Researcher: The site on this Chitinophagaceae cell division protein mixes greasy helical side chains and aromatic rings with charged arginines. How does a minibinder cover the oily surface while satisfying the polar groups beside it?

The target sequence is: MATIKTSLQINAPVKIVFDLCRSIDLHIVSTQGSNEKAIAGVMTGLIEQDEKVTWEAKHLFRTRQFETLISAMTPYEYFRDEMIRGDFKSFYHEHFFEPNEKGTLMTDKVKLEAPYGLLGKLVNELYLKNYIKKFLLKRNLVIKQYAESGEWKTILNSND

The starting binder is: MEELLEKLYEEIKEESKGMNPDEAEDLGIWAVIIVASLRFLYDMTDEEQELIAEILKLAEELFGGDEEKLNEIAEEPKEDMAEMSN

Predicted structure:
Amino acid sequence: MATIKTSLQINAPVKIVFDLCRSIDLHIVSTQGSNEKAIAGVMTGLIEQDEKVTWEAKHLFRTRQFETLISAMTPYEYFRDEMIRGDFKSFYHEHFFEPNEKGTLMTDKVKLEAPYGLLGKLVNELYLKNYIKKFLLKRNLVIKQYAESGEWKTILNSND
Amino acid sequence: MEELLEKLYEEIKEESKGMNPDEAEDLGIWAVIIVASLRFLYDMTDEEQELIAEILKLAEELFGGDEEKLNEIAEEPKEDMAEMSN
């Protein structure tokens, strides 16, 4: 089991930051033109508790499908997504949002387990922790950019 | 390190039994990533290099003999780690 935790201060209201984090449209943008796309489930807009989305993207030298379920949500404070179908043994992502005087402190906690026993344990420690951490940091900087620059309006206002 | 590489080789062989092509490819990808990472992080003895070569040969079989794919995957950990050191 690999565990990753990252925090990022975002100088924008918590409502904006939270809604950007659950926006299917921003997730597509936040991969900076990668081949990541929603192929089933909630395909646009803001995902809600008990809803699913299936992602398809090239990760780790293969095109992979990753179906996630939003299994918990407390609006503007927290939500949790879990992999229900994909190439990991388990993948579990918690999102925390704490308003403060400068805006919002956003914290991500990811727990994942690669398949294939001892090989998976070594891959978790030697490679996957860093790979996922880099992916999260890159994604989170795009969220910060959109939230702080006013670009969030192109994502959230178009969804009414 | 030699004992770890021997265990990895045996586990890859055991896990590969009965795999469909997609599972076999994924197992092969993970195998190459791990031994390339270990080779980058640690100085390997001649015996350990031979075990790595055996693991890489097994991974190539899992790709259906695609040597180009094996080489592509093996180079990625070096590039990632070099970027982190900057």

Modeller: All structures and binding effects here are computational predictions, with no experimental measurement behind them. Each round mutates the reference, meaning the best binder so far.

Researcher: Take aspartate 26 to glutamate and glutamate 72 to arginine. Asp26, in binder helix 2, forms a salt bridge with target Arg64, while Glu72, in helix 4, rests on target Phe61.

Modeller: The pair is predicted to be tolerated, without gain, so the reference stands. Glu26 reaches both Arg62 and Arg64 on the target but also nears its Asp87, where repulsion may offset the benefit. Arg72 only grazes Phe61.

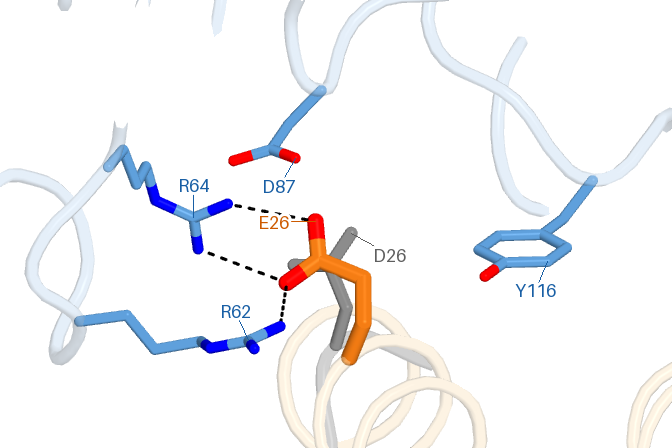
Aspartate 26 to glutamate near Arg62, Arg64 and Asp87, with the old side chain gray, the new one orange and target residues blue. These views use one predicted model apiece and draw its polar contacts as dashes; some don't hold up in repeat predictions, and the text doesn't count them.

Researcher: What about aspartate 26 to asparagine with isoleucine 34 to valine? Asp26 has that salt bridge, and Ile34, also in helix 2, lies against target Leu119, Leu122, Val123 and Leu126.

Modeller: This is predicted to be strongly advantageous and becomes the reference. Asn26 hydrogen-bonds to Arg64, and Val34 keeps its predecessor's partners except Leu126. Removing a charge near Asp87 may help, as may a closer fit around the smaller valine, but their effects cannot be separated.

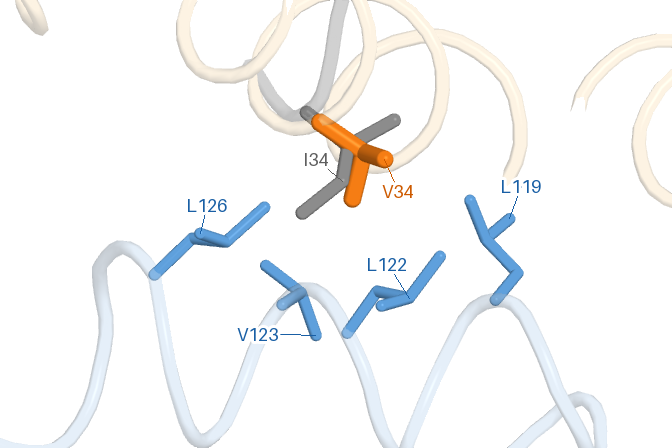
Isoleucine 34 to valine beside target Leu119, Leu122, Val123 and Leu126.

Researcher: And methionine 84 to tryptophan? Met84, in helix 4, touches target Asn130.

Modeller: The prediction is essentially unchanged, and the reference stays. Trp84 adds contact with target Tyr127, whose hydrogen bond passes from binder Glu76 to Asp80. Extra contact need not bring a net benefit.

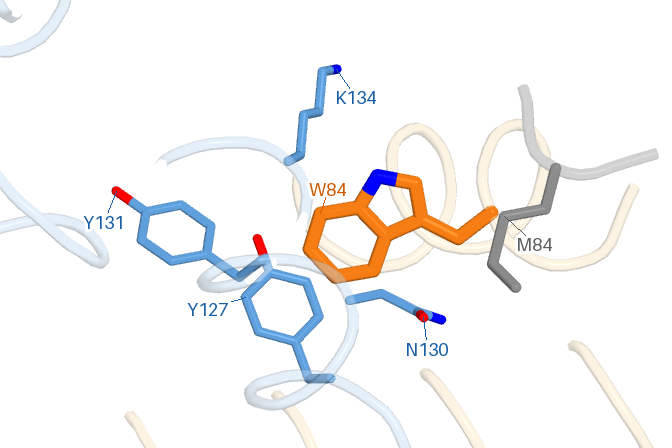
Methionine 84 to tryptophan near target Tyr127, Asn130, Tyr131 and Lys134.

Researcher: Consider aspartate 22 to glutamate and leucine 27 to asparagine, both in helix 2. Asp22 holds target Arg62 through a salt bridge and a backbone hydrogen bond; Leu27 lies against target Tyr116.

Modeller: Together they are predicted to be severely damaging and are dropped. Glu22 scarcely reaches Arg62, and Asn27 only brushes target Tyr116 and Leu119. Losing polar attachment and hydrophobic cover at once probably loosens this end of the helix.

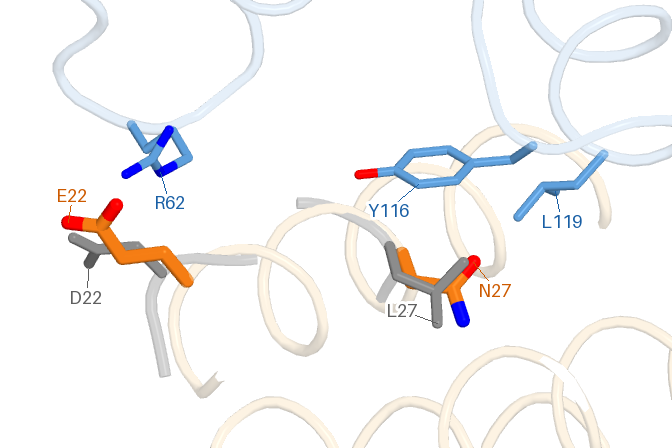
Leucine 27 to asparagine and aspartate 22 to glutamate, with target Arg62, Tyr116 and Leu119.

Researcher: How does isoleucine 73 to proline fare? Ile73 sits in helix 4 against target Phe61.

Modeller: It is predicted to be damaging, so isoleucine stays. Pro73 makes no lasting target contact, and binder Glu76 also leaves Phe61. Proline lacks a backbone amide hydrogen, so it may distort the helix as well as uncover the ring.

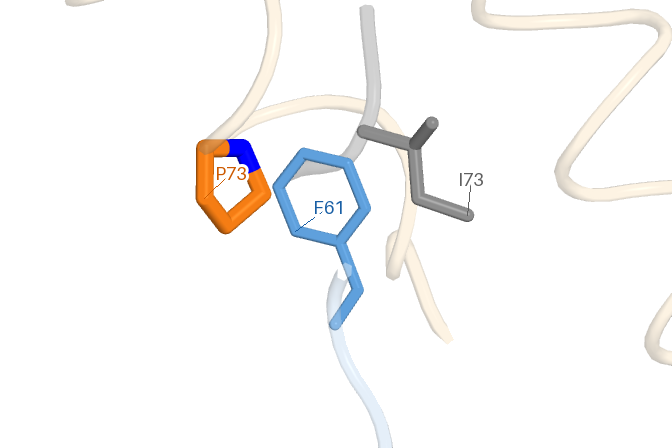
Isoleucine 73 to proline near target Phe61, with the old binder laid onto the new pose.

Researcher: Next come glutamate 15 to aspartate and methionine 84 to phenylalanine. Glu15, in helix 1, leans on target Tyr116, and Met84 on target Asn130.

Modeller: Both together are predicted to be tolerated, leaving the reference in place. The shorter Asp15 largely withdraws from Tyr116, suggesting that contact is dispensable, while Phe84 simply keeps Asn130.

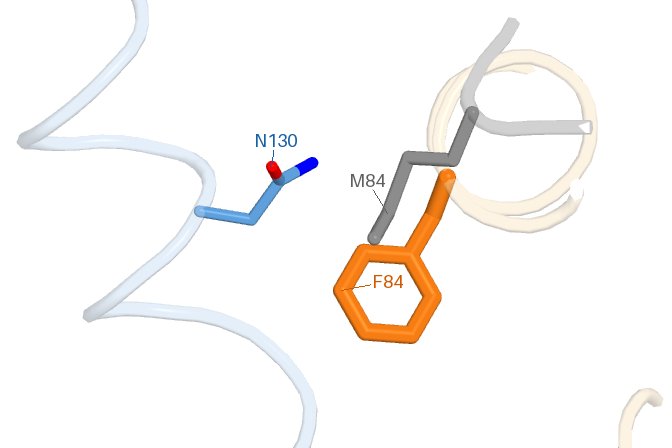
Methionine 84 to phenylalanine beside target Asn130.

Researcher: What of methionine 19 to valine, tryptophan 30 to valine and glutamate 72 to tyrosine? Met19, in a loop, touches target Tyr116, and Glu72 touches Phe61. Trp30, in helix 2, spans target Phe88, Ala114, Pro115, Leu119 and Val123.

Modeller: The set comes out neutral in the predictions and is not kept. Val19 loses contact, Tyr72 stays on Phe61, and Val30 meets target Tyr116, Leu119 and Val123. The large ring seems unnecessary, though gains and losses could be cancelling.

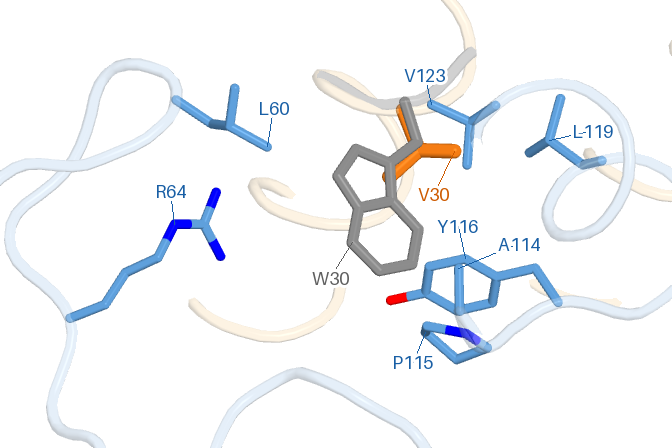
Tryptophan 30 to valine among target residues including Tyr116, Leu119 and Val123.

Researcher: And leucine 4 to phenylalanine? Leu4, in helix 1, nestles against target Leu118 and Leu122.

Modeller: That is predicted to be damaging, and leucine remains. Phe4 touches the same leucines, while binder Glu11 loses its hydrogen bond to the backbone of target Leu119. The ring may fit awkwardly, but that bond also disappears in the tolerated Asp15 and Phe84 variant, so contacts leave the cause unclear.

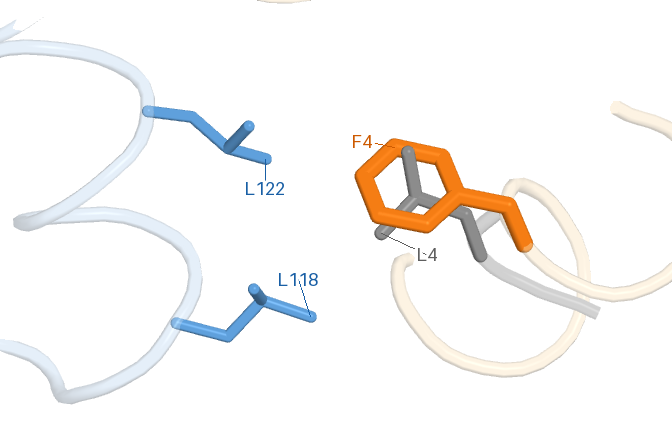
Leucine 4 to phenylalanine against target Leu118 and Leu122.

Researcher: Suppose we take tryptophan 30 to threonine alone, replacing the ring that stretches from target Phe88 to Val123.

Modeller: This mutation is predicted to be advantageous, giving a new reference. Like valine, Thr30 contacts target Tyr116, Leu119 and Val123. Binder Asn26 gains a hydrogen bond to Tyr116, and Asp80 one to target Asn130. A small branched residue may seat the helix better; valine came with other mutations, so this does not show that the hydroxyl matters.

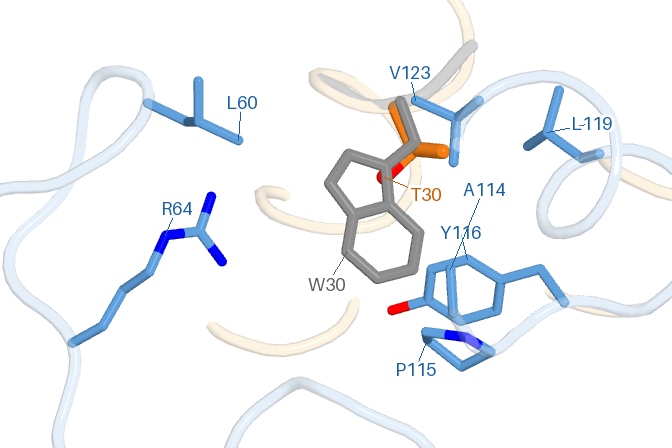
Tryptophan 30 to threonine among target residues including Tyr116, Leu119 and Val123.

Researcher: How about lysine 7 to serine? Lys7, in helix 1, only skims target Leu118.

Modeller: The predictions are indifferent, and the reference holds. Ser7 skims the same leucine, as expected of a peripheral position.

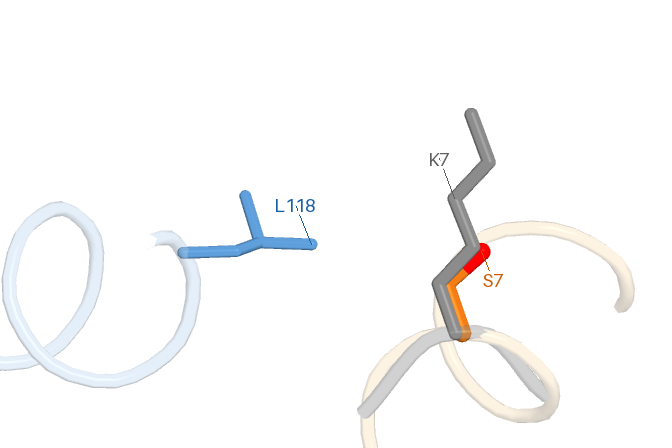
Lysine 7 to serine near target Leu118.

Researcher: Now take glycine 28 to alanine, leucine 41 to tyrosine and glutamate 76 to glutamine. In helix 2, Gly28 has no stable target contact and Leu41 grazes target Leu126. Glu76, in helix 4, touches target Phe61 and hydrogen-bonds to Tyr127.

Modeller: These are predicted to be tolerated, but none is adopted. Ala28 stays off the target, Tyr41 settles onto Leu126, and Gln76 keeps only Phe61. Binder Asp80 takes over the bond to Tyr127, possibly compensating.

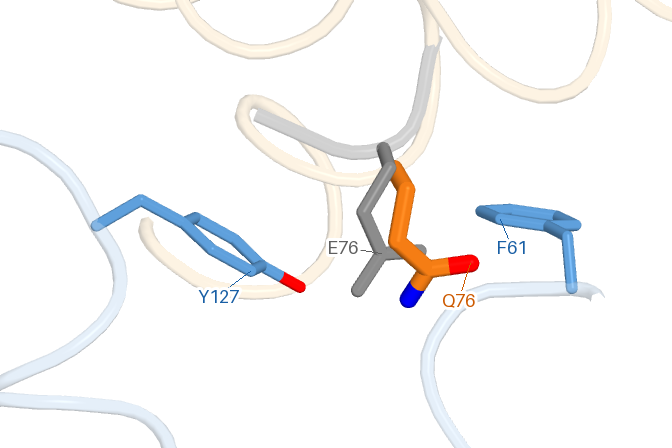
Glutamate 76 to glutamine beside target Phe61 and Tyr127.

Researcher: What happens with leucine 41 to tyrosine, proline 77 to serine and methionine 84 to tryptophan? Leu41 grazes target Leu126, Pro77 in helix 4 has no stable contact, and Met84 touches target Asn130.

Modeller: The combination is predicted to be advantageous, and all three enter the reference. Tyr41 covers Leu126, Ser77 brushes target Phe61 and Tyr127, and Trp84 lies against target Tyr127, Asn130 and Tyr131. Removing proline may relax helix 4 and help the rings fit. Neither aromatic brought a gain earlier, but serine is never tried alone, so credit belongs to the set.

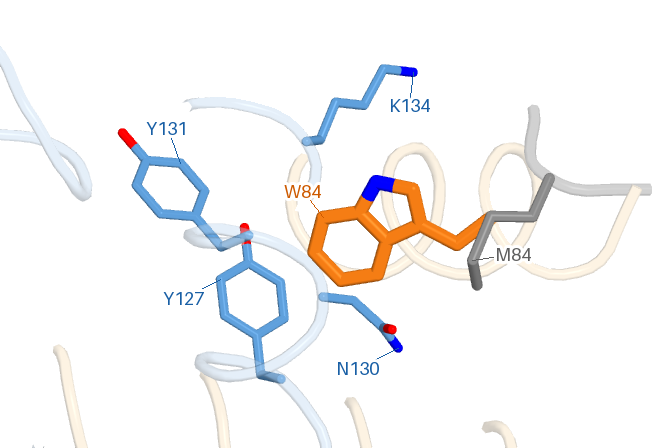
Methionine 84 to tryptophan with target Tyr127, Asn130, Tyr131 and Lys134.

Researcher: And glutamate 15 to methionine with methionine 81 to valine? Glu15 rests on target Tyr116, and Met81, in helix 4, on target Tyr127.

Modeller: They are predicted to be tolerated, with no change of reference. Each keeps its tyrosine, probably because either side chain offers enough nonpolar surface, although binder Glu11 lets go of target Gly117 and Leu118.

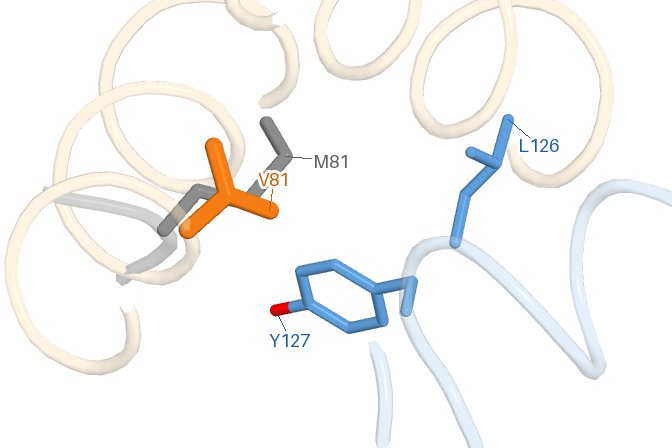
Methionine 81 to valine near target Leu126 and Tyr127.

Researcher: Consider isoleucine 12 to methionine, isoleucine 29 to alanine and glutamate 72 to glutamine. Ile12, in helix 1, meets target Leu119. Ile29, in helix 2, lies against target Phe61 and Arg62, while Glu72 now hardly touches Phe61.

Modeller: The predicted effect is damaging, so the set is discarded. Met12 loosens from Leu119 and Ala29 merely grazes target Arg64, though Gln72 gains contact with Phe61. Lost isoleucine packing is the likely cost, with neither position singled out.

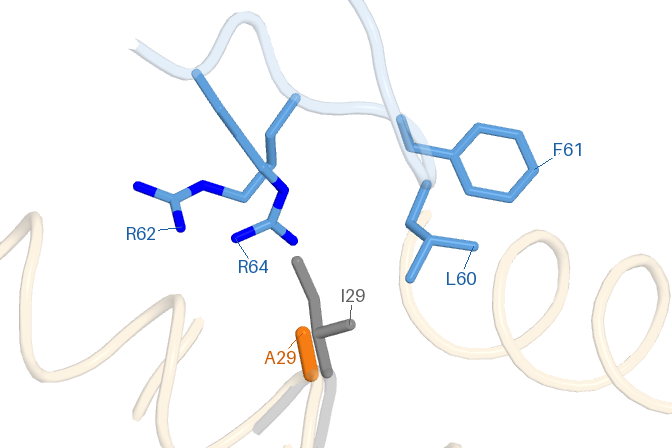
Isoleucine 29 to alanine near target Leu60, Phe61, Arg62 and Arg64.

Researcher: What about aspartate 22 to glutamate with glutamate 23 to glycine? Asp22 has its salt bridge and backbone hydrogen bond to target Arg62; its neighbour Glu23 brushes target Tyr116.

Modeller: Little changes in the prediction, and the reference is retained. Glu22 keeps the salt bridge without the backbone bond, and Gly23 still brushes Tyr116. This points toward Asn27 in the earlier severe loss, although the background differs.

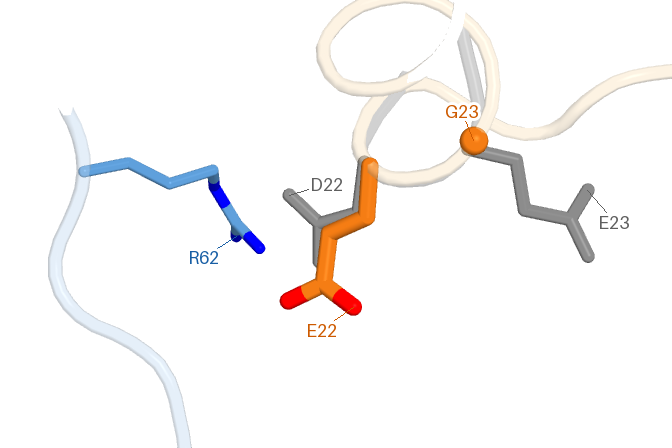
Aspartate 22 to glutamate and glutamate 23 to glycine, with target Arg62.

Researcher: And glutamate 15 to methionine by itself, where Glu15 leans on target Tyr116?

Modeller: It is predicted to be tolerated and is not carried forward. Met15 keeps Tyr116, and binder Glu11 again releases target Gly117 and Leu118, apparently at little net cost.

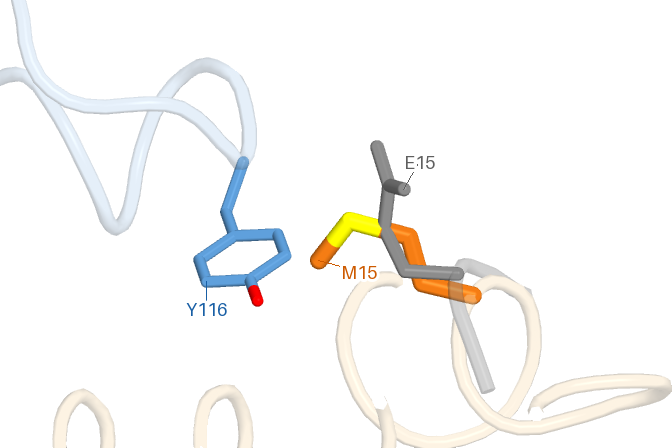
Glutamate 15 to methionine beside target Tyr116.

Researcher: Which design comes out best?

Modeller: The reference carrying Asn26, Thr30, Val34, Tyr41, Ser77 and Trp84. It is predicted to bind far better than the start, with a confidently modelled interface.

Its sequence is: MEELLEKLYEEIKEESKGMNPDEAENLGITAVIVVASLRFYYDMTDEEQELIAEILKLAEELFGGDEEKLNEIAEESKEDMAEWSN

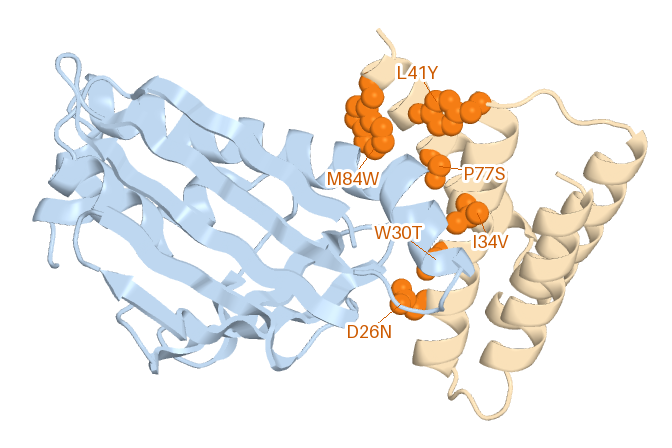
The final complex, with the target pale blue, the binder pale orange and side chains that differ from the start as orange spheres.

Researcher: So what does this target want from a binder?

Modeller: The predictions favor aliphatic side chains against the target's Leu118, Leu119, Leu122 and Val123: binder Leu4, Leu8 and Ile12, with compact Thr30 and Val34. They favor hydrophobic cover for the target's rings, with Leu27 on Tyr116 and Ile29 and Ile73 on Phe61. At the polar edge, the best binder offers acidic Asp22 and Glu25 to target Arg62, and neutral Asn26 to Arg64. Tyr41 on target Leu126 and Trp84 on Tyr127 and Tyr131 are favored in company with Ser77.

Binder positions 7 and 15 look permissive. The predictions argue against phenylalanine at 4, tryptophan at 30 and proline at 73 and, less certainly because those mutations came in groups, against a polar residue at 27 or a very small one at 29.